Side-chain swaps in a nanobody modelled against ribose 5-phosphate isomerase

The target was ribose 5-phosphate isomerase from Clostridium, possibly a single domain of it: MYNSNKYENIISAICKVKGITKEELYKILKDKDCKYLMFLLLNKNKCLNIDFINRDFSINSKRIVNNNIRKAQEKLLINKEFREIYFGLQDELDKRCDI

The starting nanobody, numbered sequentially rather than by an antibody scheme, was: QVQLVESGGGLVQAGGSLRLSCAASGRNFSDLSIGWFRQAPGKERDIVAAIFSGGGRTYYADSVKGRFTISRDNAKNTVYLQMNSLKPEDTAVYYCNALYKDLETGNLRFSWGQGTQVTVSS

The predicted pose of the binder on its target:
Amino acid sequence: MYNSNKYENIISAICKVKGITKEELYKILKDKDCKYLMFLLLNKNKCLNIDFINRDFSINSKRIVNNNIRKAQEKLLINKEFREIYFGLQDELDKRCDI
Amino acid sequence: QVQLVESGGGLVQAGGSLRLSCAASGRNFSDLSIGWFRQAPGKERDIVAAIFSGGGRTYYADSVKGRFTISRDNAKNTVYLQMNSLKPEDTAVYYCNALYKDLETGNLRFSWGQGTQVTVSS
Repeated sequence: MYNSNKYENIISAICKVKGITKEELYKILKDKDCKYLMFLLLNKNKCLNIDFINRDFSINSKRIVNNNIRKAQEKLLINKEFREIYFGLQDELDKRCDI
Repeated sequence: QVQLVESGGGLVQAGGSLRLSCAASGRNFSDLSIGWFRQAPGKERDIVAAIFSGGGRTYYADSVKGRFTISRDNAKNTVYLQMNSLKPEDTAVYYCNALYKDLETGNLRFSWGQGTQVTVSS
């Protein structure tokens, strides 16, 4: 499935930037920045699949997902470091994506 | 796709007030989150205040809390920054910035105004 490959690529890119493993990401998603980054990238790349998100992060509410995306967009506006990380990752993904 | 024009800057004595305006052009004003940034000579642009889409939530940098107020008027497609109790340290070029989602691509995009100079003399 094209969406599942792209989903896994996004998860891997976040892990590389944060210097953590996928297992660490799944266990420490209490870190709001990692969670916000994940939701922004999944949303932009049309990989926001509730089944994958529930499987990996135990989040099964569209309302919770949408609230996190809103908060992540707010952080993009106000936080320079977060903004630089997000746009850097999205630029990397755009270079590797044949969309 | 979004054009922003700042106005209201000028020279003011310490302790004074100014009101900056950011007029937005575009179909998506109610969907815009608007930030005011400032850049002093030799420094990077720093966030001052923001008002988020949906009209309710705001943000203020610690250095301006209690002195600056951001507001929006959706009927006029305008965001305001009321600056009270101004200090010489507030001297900078003030820029408004819009964060919006391009509905066709899904990309988040920034749009910047040209800036307005605020000079606070002691």

All structures and binding outcomes described here were computational predictions, and none was measured.

Variant 1 introduced p.Gly35Asn, p.Phe52Tyr and p.Leu99Met into the starting nanobody, which served as the initial reference. Gly35 (CDR1) grazed target Leu77, Leu99 (CDR3) rested against it, and Phe52 (CDR2) covered target Glu74, Leu77 and Ile78. Predicted binding was weaker, and the reference was retained. Asn35 pressed against Leu77 and Met99 also reached Gln73, but Tyr52 lost Ile78 and nanobody Ala50 lost Leu77. Added bulk and polarity may have disturbed the fit around this hydrophobic patch.

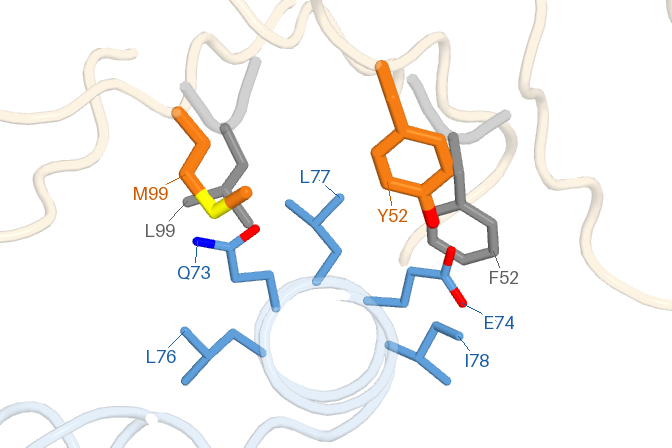
Swaps p.Phe52Tyr and p.Leu99Met near target Gln73, Glu74, Leu77 and Ile78, with old side chains gray, new ones orange and target residues blue. These views use one predicted model apiece and draw its polar contacts as dashes; a bond that most other predictions lack is treated as absent in the text.

Variant 2 combined p.Ile34Val, p.Ala50Leu, p.Leu108Ile and p.Phe110Glu. Ile34 (CDR1) skimmed target Leu77, and Ala50 (CDR2) sat against it. In CDR3, Leu108 lightly touched target Leu40, Gln73, Leu76, Tyr86 and Phe87, while Phe110 lay against Leu77, Arg83 and Phe87. Predicted affinity decreased sharply, and the swaps were discarded. No reliable binding arrangement emerged. Placing a carboxylate beside Leu77 and Phe87, or crowding position 50, could have been responsible.

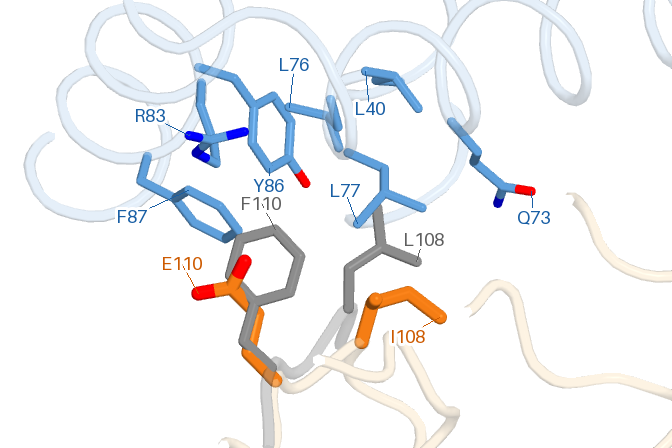
Swaps p.Leu108Ile and p.Phe110Glu near target Leu76, Leu77, Arg83, Tyr86 and Phe87.

Variant 3 carried p.Gly35Tyr, p.Lys101Leu and p.Thr105Tyr. Gly35 lay just within reach of target Leu77. In CDR3, Lys101 had no consistent partner and Thr105 brushed target Lys44. This variant was expected to be a much weaker binder and was set aside. The nanobody could not be placed with confidence. An aromatic ring may not have fitted in the space left by Gly35, although the other swaps could have contributed.

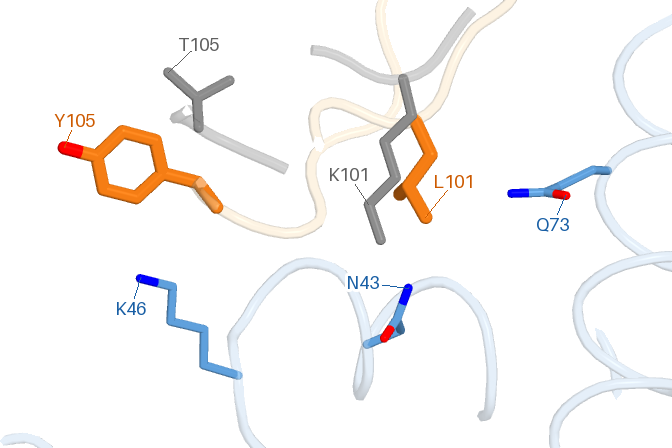
Swaps p.Lys101Leu and p.Thr105Tyr near target Asn43, Lys46 and Gln73.

Variant 4 comprised p.Ser33Asn and p.Ile34Met in CDR1, with p.Gly106Arg and p.Arg109Thr in CDR3. Ser33 and Ile34 had marginal contact with target Leu77, Gly106 grazed target Lys44, and Arg109 had no steady partner. Predicted binding was improved, and this became the reference. Arg106 hydrogen-bonded to the backbone of target Asn43 and Lys44 and lay along Lys44 and Lys46, despite the latter's like charge. Nanobody Leu99 and Leu108 gained packing with Gln73 and Leu76, respectively, while the other swapped residues stayed peripheral. Arginine's long reach to the backbone offered a plausible explanation, but it was not tested alone.

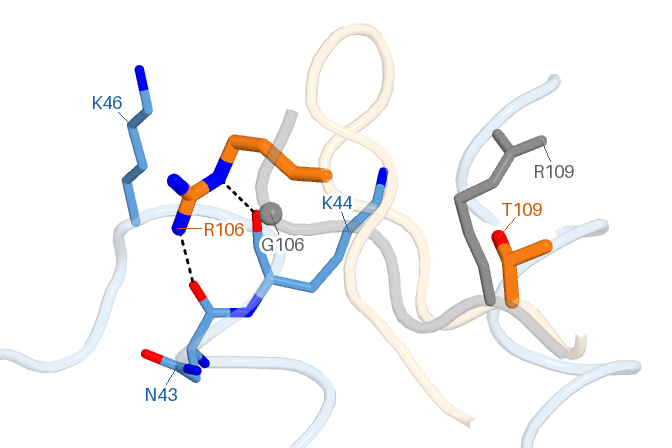
Swaps p.Gly106Arg and p.Arg109Thr near target Asn43, Lys44 and Lys46.

Variant 5 made the single swap p.Asn97Gly at the base of CDR3, where the asparagine only skimmed target Leu77. Predicted affinity increased, and the swap was carried forward. Gly97 remained marginal, but nanobody Leu108 gained contact with target Phe87 and Arg106 moved away from the charge of Lys46. Framework Phe37 lost its packing with Leu77 and Arg83. Removing a polar side chain near Leu77 may have allowed the loop to settle more favorably.

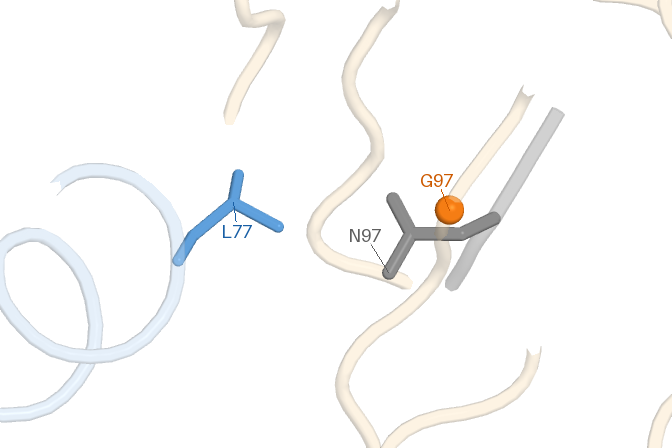
Swap p.Asn97Gly beside target Leu77.

Variant 6 restored the original CDR1 residue with p.Met34Ile. The methionine had only faint contact with target Leu77. Predicted binding was essentially unchanged, so Met34 stayed. Isoleucine was equally peripheral, and nanobody Arg106 again approached the charge of target Lys46. Position 34 probably contributed little to the gain in variant 4.

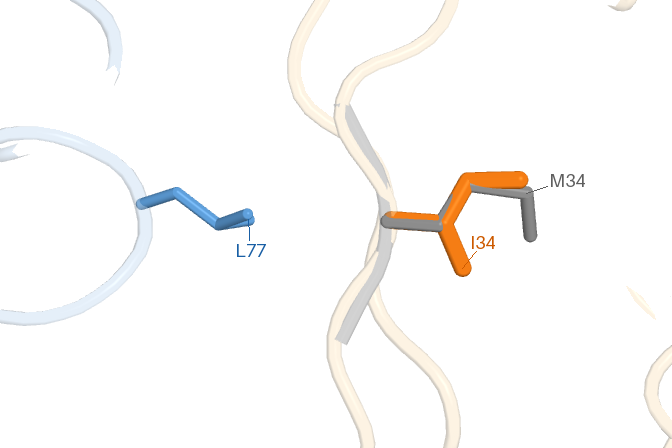
Swap p.Met34Ile beside target Leu77.

Variant 7 altered CDR3 with p.Lys101Gln, p.Leu108Tyr and p.Phe110Met. Lys101 lacked a stable contact. Leu108 lay against target Tyr86 and Phe87, with a backbone hydrogen bond to Gln90, and Phe110 met target Leu77, Arg83 and Phe87. The variant was superior by the score and replaced the reference. Tyr108 kept the backbone bond, nestled among Leu40, Lys44, Gln73, Leu76 and Tyr86, and hydrogen-bonded to Asn43 and Gln73. Met110 preserved the phenylalanine's contacts, and Gln101 brushed Asn43 and Lys44. Nanobody Phe37 and Leu99 gained packing with Leu77, whereas Ala50 lost it. Fuller occupation of the pocket around position 108 may have helped, as may removing a lysine near the target's lysines.

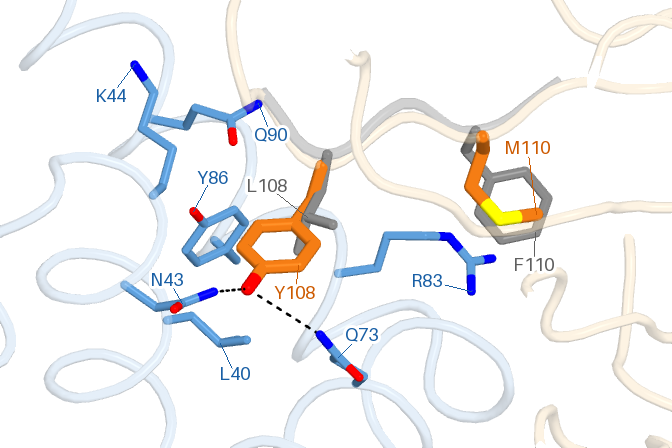
Swaps p.Leu108Tyr and p.Phe110Met among target Leu40, Asn43, Gln73, Arg83, Tyr86 and Gln90.

Variant 8 tested p.Leu99Glu, at a CDR3 leucine resting against target Gln73, Leu76 and Leu77. The predicted affinity was about the same, and Leu99 was kept. Glutamate retained those contacts and hydrogen-bonded to Gln73, while nanobody Tyr108 lost its own bond to that residue. Nanobody Thr105 gained a backbone bond to target Lys44. The gains and losses may simply have cancelled.

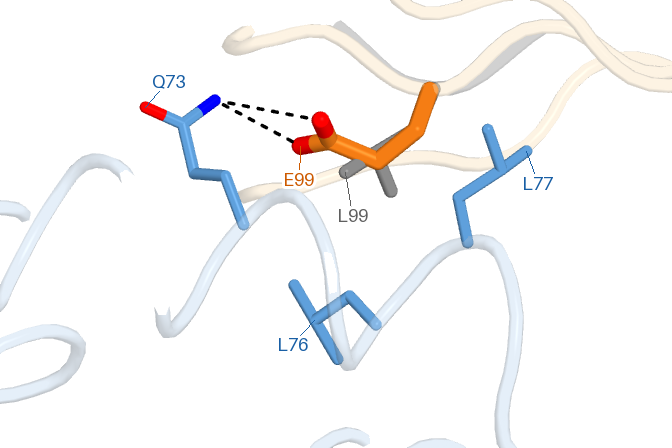
Swap p.Leu99Glu beside target Gln73, Leu76 and Leu77.

Variant 9 contained p.Gly35Pro, p.Phe52Pro and p.Tyr108Ser. Gly35 bordered target Leu77, Phe52 spanned Glu74, Leu77 and Ile78, and Tyr108 filled the pocket lined by Leu40, Leu76 and Tyr86. Predicted binding was greatly reduced, leaving the reference in place. Modelling gave no dependable complex. The prolines could have distorted the nanobody's strands, and the loss of both aromatic rings removed much of its packing surface.

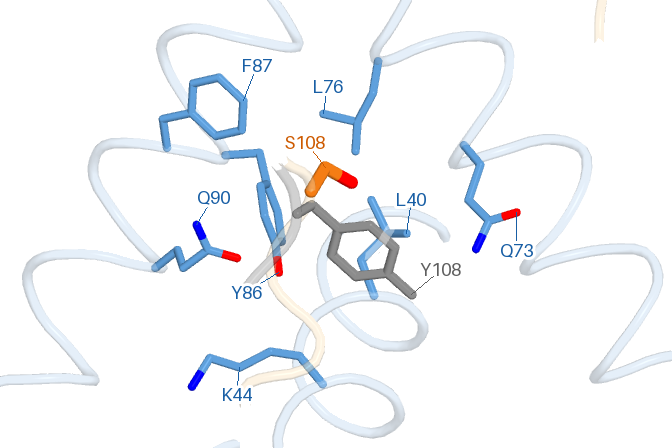
Swap p.Tyr108Ser near target Leu40, Leu76, Tyr86 and Gln90.

Variant 10 carried p.Tyr108Met alone, replacing the pocket residue that hydrogen-bonded to target Asn43 and Gln73. The score was comparable, and tyrosine was retained. Methionine kept contact with Gln73, Leu76 and Tyr86 and the backbone bond to Gln90, while nanobody Ala50 regained Leu77. Tyrosine's side-chain hydrogen bonds thus appeared dispensable when another large, largely nonpolar residue occupied the site.

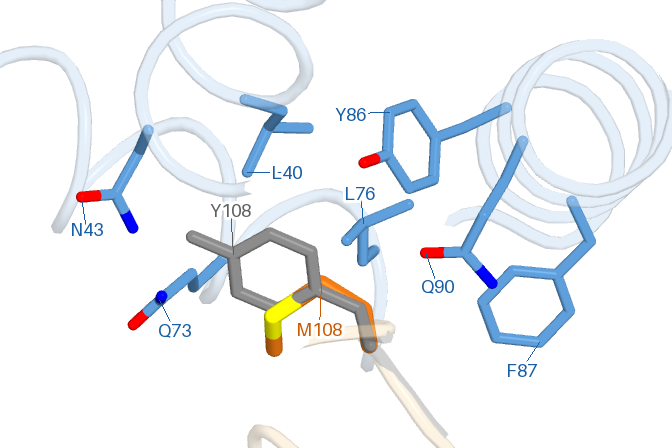
Swap p.Tyr108Met near target Asn43, Gln73, Leu76, Tyr86 and Gln90.

Variant 11 joined p.Asn33His, p.Gly35Phe and p.Tyr108Glu. Asn33 lightly touched target Gln73 and Leu77, Gly35 grazed Leu77, and Tyr108 occupied the pocket by Leu76 and Tyr86. It was far inferior by the score and was dropped. His33 stayed peripheral, and Glu108 still occupied the pocket, hydrogen-bonding to Gln73. Phe35 pressed against Leu77, while nanobody Phe37 exchanged Leu77 for Arg83 and Phe52 lost Ile78. The new ring may have displaced its neighbors, and a charge in a largely hydrophobic pocket may have added a desolvation cost.

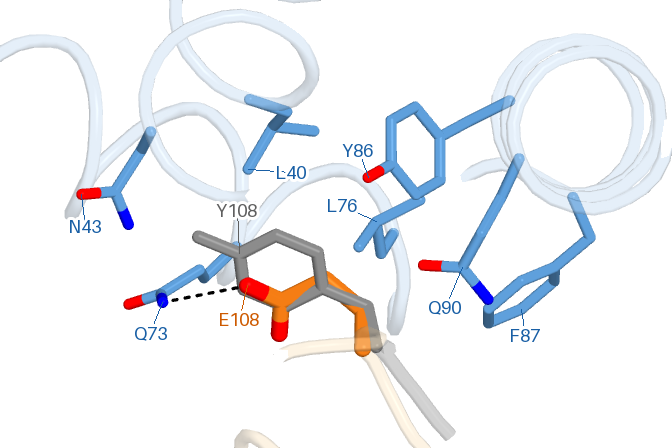
Swap p.Tyr108Glu near target Leu40, Gln73, Leu76, Tyr86 and Phe87.

Variant 12 brought together p.Gly35Tyr, p.Gly97Ser, p.Leu99Met and p.Tyr108Leu. Both glycines skimmed target Leu77, Leu99 lay against Gln73, Leu76 and Leu77, and Tyr108 held the adjoining pocket. Predicted affinity decreased steeply, and none of the swaps was kept. The binding orientation could not be established. Because earlier references had accommodated Leu108 and Asn97, crowding by Tyr35, also present in variant 3, seemed the likeliest cause.

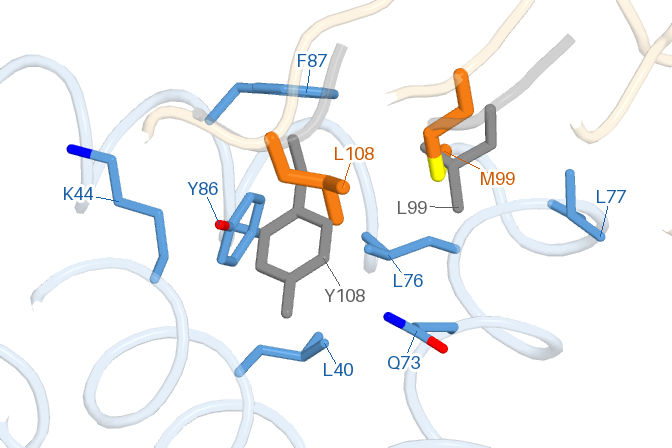
Swaps p.Tyr108Leu and p.Leu99Met near target Gln73, Leu76, Leu77 and Tyr86.

Variant 13 introduced p.Arg57Lys in CDR2. The arginine formed a salt bridge with target Glu74 and lay against the similarly charged target Arg70. Predicted binding did not change appreciably, so Arg57 remained. Lysine preserved the bridge and leaned against Glu74, still near the charge of Arg70. Either basic side chain appeared adequate.

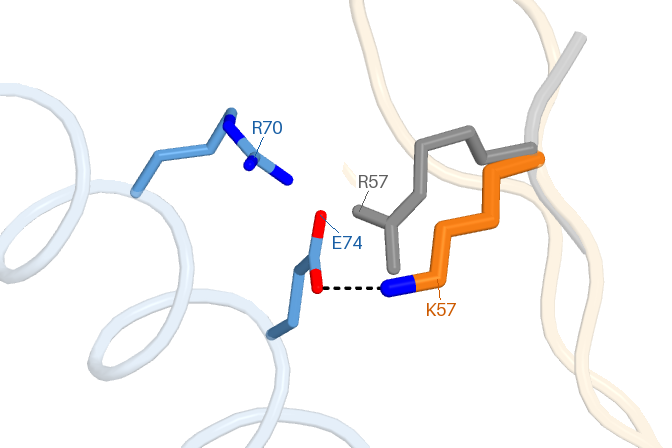
Swap p.Arg57Lys beside target Arg70 and Glu74.

Variant 14 combined p.Ala50Val, p.Phe52Ile and p.Tyr59Phe in CDR2 with p.Tyr108Phe. Ala50 brushed target Leu77 and Ile78, Phe52 covered both along with Glu74, Tyr59 rested on Ile78, and Tyr108 bonded to Asn43 and Gln73. The variant was expected to be a weaker binder and was not adopted. Val50 met Leu77 and Ile78 and Phe59 kept Ile78, but Ile52 reached only Glu74. Phe108 lost the side-chain hydrogen bonds and contact with Lys44. Since Met108 had managed without these, the rearranged CDR2 packing was the more probable cause.

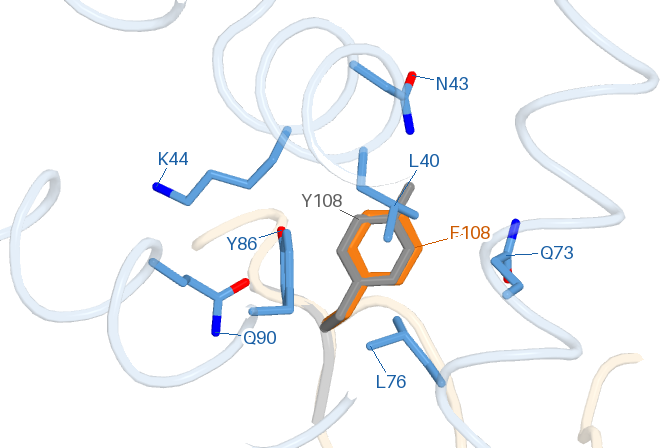
Swap p.Tyr108Phe near target Leu40, Asn43, Gln73, Leu76 and Tyr86.

Variant 15 comprised p.Asn33Arg, p.Tyr59Pro, p.Asn107Asp and p.Tyr108Arg. Asn33 grazed target Gln73 and Leu77, and Tyr59 contacted Ile78. In CDR3, Asn107 hydrogen-bonded to target Lys44 and Asp94 and lay against Lys44 and Gln90, next to Tyr108 in its pocket. Predicted binding was much weaker, and the reference stood. No trustworthy complex was obtained. Possible causes included proline within a strand, repulsion between Asp107 and target Asp94, and burial of Arg108 near target Lys44.

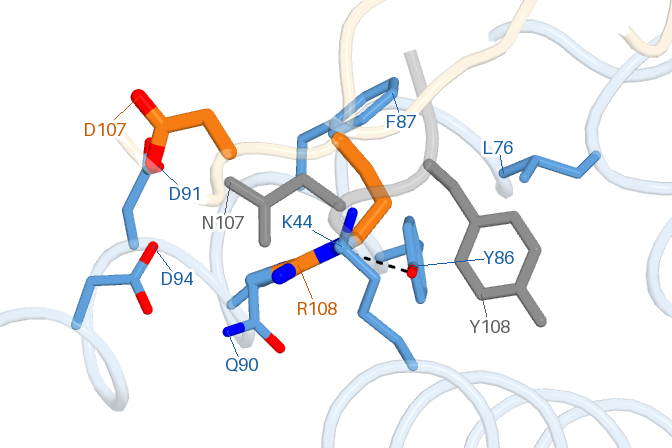
Swaps p.Tyr108Arg and p.Asn107Asp near target Lys44, Tyr86, Gln90 and Asp94.

Variant 16 used p.Asn107Gln to lengthen the amide side chain that linked target Lys44 and Asp94. Predicted affinity stayed level, and the reference was kept. Glutamine bonded to Asp94 and lay against Gln90 but no longer engaged Lys44, suggesting that this contact mattered little.

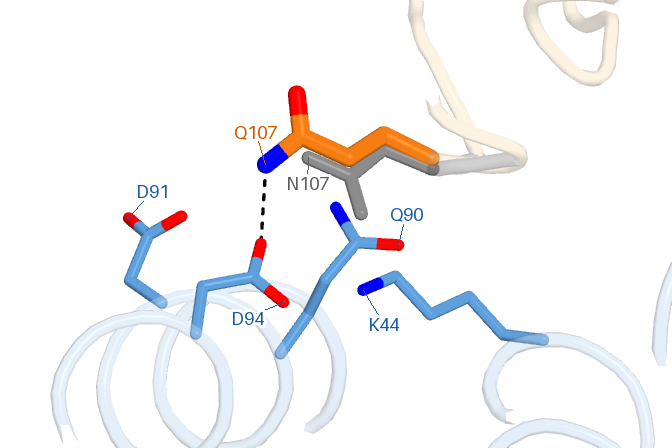
Swap p.Asn107Gln near target Lys44, Gln90 and Asp94.

Variant 17 shortened the same residue, which contacted target Lys44, Gln90 and Asp94, with p.Asn107Ser. Predicted binding was effectively unchanged, and Asn107 again stayed. Serine made only glancing contact with these residues. The asparagine's hydrogen bonds probably offered little advantage over bonds to water.

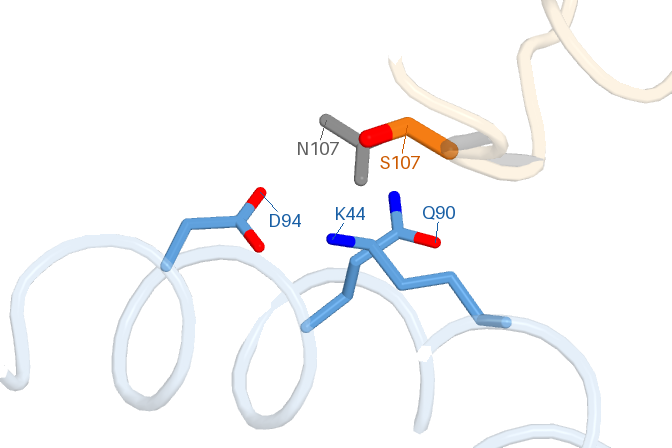
Swap p.Asn107Ser near target Lys44, Gln90 and Asp94.

Variant 18 carried p.Ala50Arg, p.Thr105Ser, p.Arg106Asn and p.Thr109Lys. Ala50 skimmed target Leu77 and Ile78, Thr105 brushed Lys44, and Thr109 brushed Phe87. Arg106 bonded to the backbone of target Asn43 and Lys44 and lay along Lys44 and Lys46. Predicted affinity decreased markedly, and the swaps were rejected. Arg50 lay across Glu74, Leu77 and Ile78 and formed a salt bridge with Glu74, while nanobody Arg57 lost its bridge to that residue. Nanobody Glu44 lost its bridge to target Lys80, and Phe52 traded Ile78 for Gln73. Asn106 engaged only Lys44, and Ser105 and Lys109 remained peripheral. Arg50 may have wedged the interface out of position, with the shorter Asn106 adding to the loss.

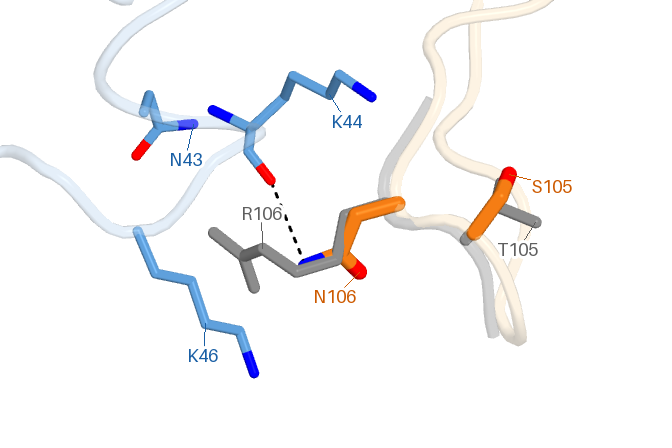
Swaps p.Arg106Asn and p.Thr105Ser near target Asn43, Lys44 and Lys46.

The best design overall was variant 7, which accumulated p.Ser33Asn, p.Ile34Met, p.Asn97Gly, p.Lys101Gln, p.Gly106Arg, p.Leu108Tyr, p.Arg109Thr and p.Phe110Met. Its interface was confidently modelled, and its predicted binding was far stronger than that of the starting nanobody. Its sequence was: QVQLVESGGGLVQAGGSLRLSCAASGRNFSDLNMGWFRQAPGKERDIVAAIFSGGGRTYYADSVKGRFTISRDNAKNTVYLQMNSLKPEDTAVYYCGALYQDLETRNYTMSWGQGTQVTVSS

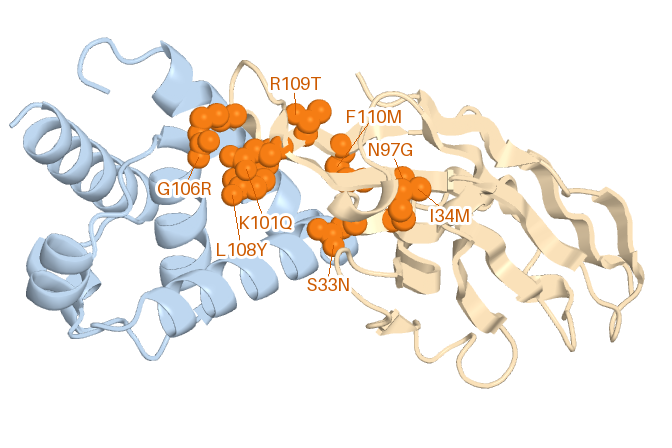
The whole final complex, with the target pale blue, the nanobody pale orange and side chains differing from the start shown as orange spheres.

The predictions favored a close hydrophobic fit around target Leu77 and Ile78, supplied by nanobody Phe37, Ile47, Phe52, Tyr59, Leu99 and methionine or phenylalanine at 110. They favored a large, uncharged side chain at 108, either tyrosine or methionine, against target Gln73, Leu76 and Tyr86. Around this core, the preferred design had Arg106 reaching the backbone of target Asn43 and Lys44, a basic residue at 57 paired with target Glu74, and Glu44 paired with target Lys80. Glycine was favored over asparagine at 97, the only gain traced to a single swap. Position 34 accepted methionine or isoleucine, 99 accepted glutamate, and 107 accepted several neutral polar residues.

The predictions argued against enlarging nanobody Gly35 or Ala50, replacing Phe52, placing proline in the contacting strands, or putting a charge at 108 or 110. These changes occurred only in combination with others, so their individual costs remained inferences.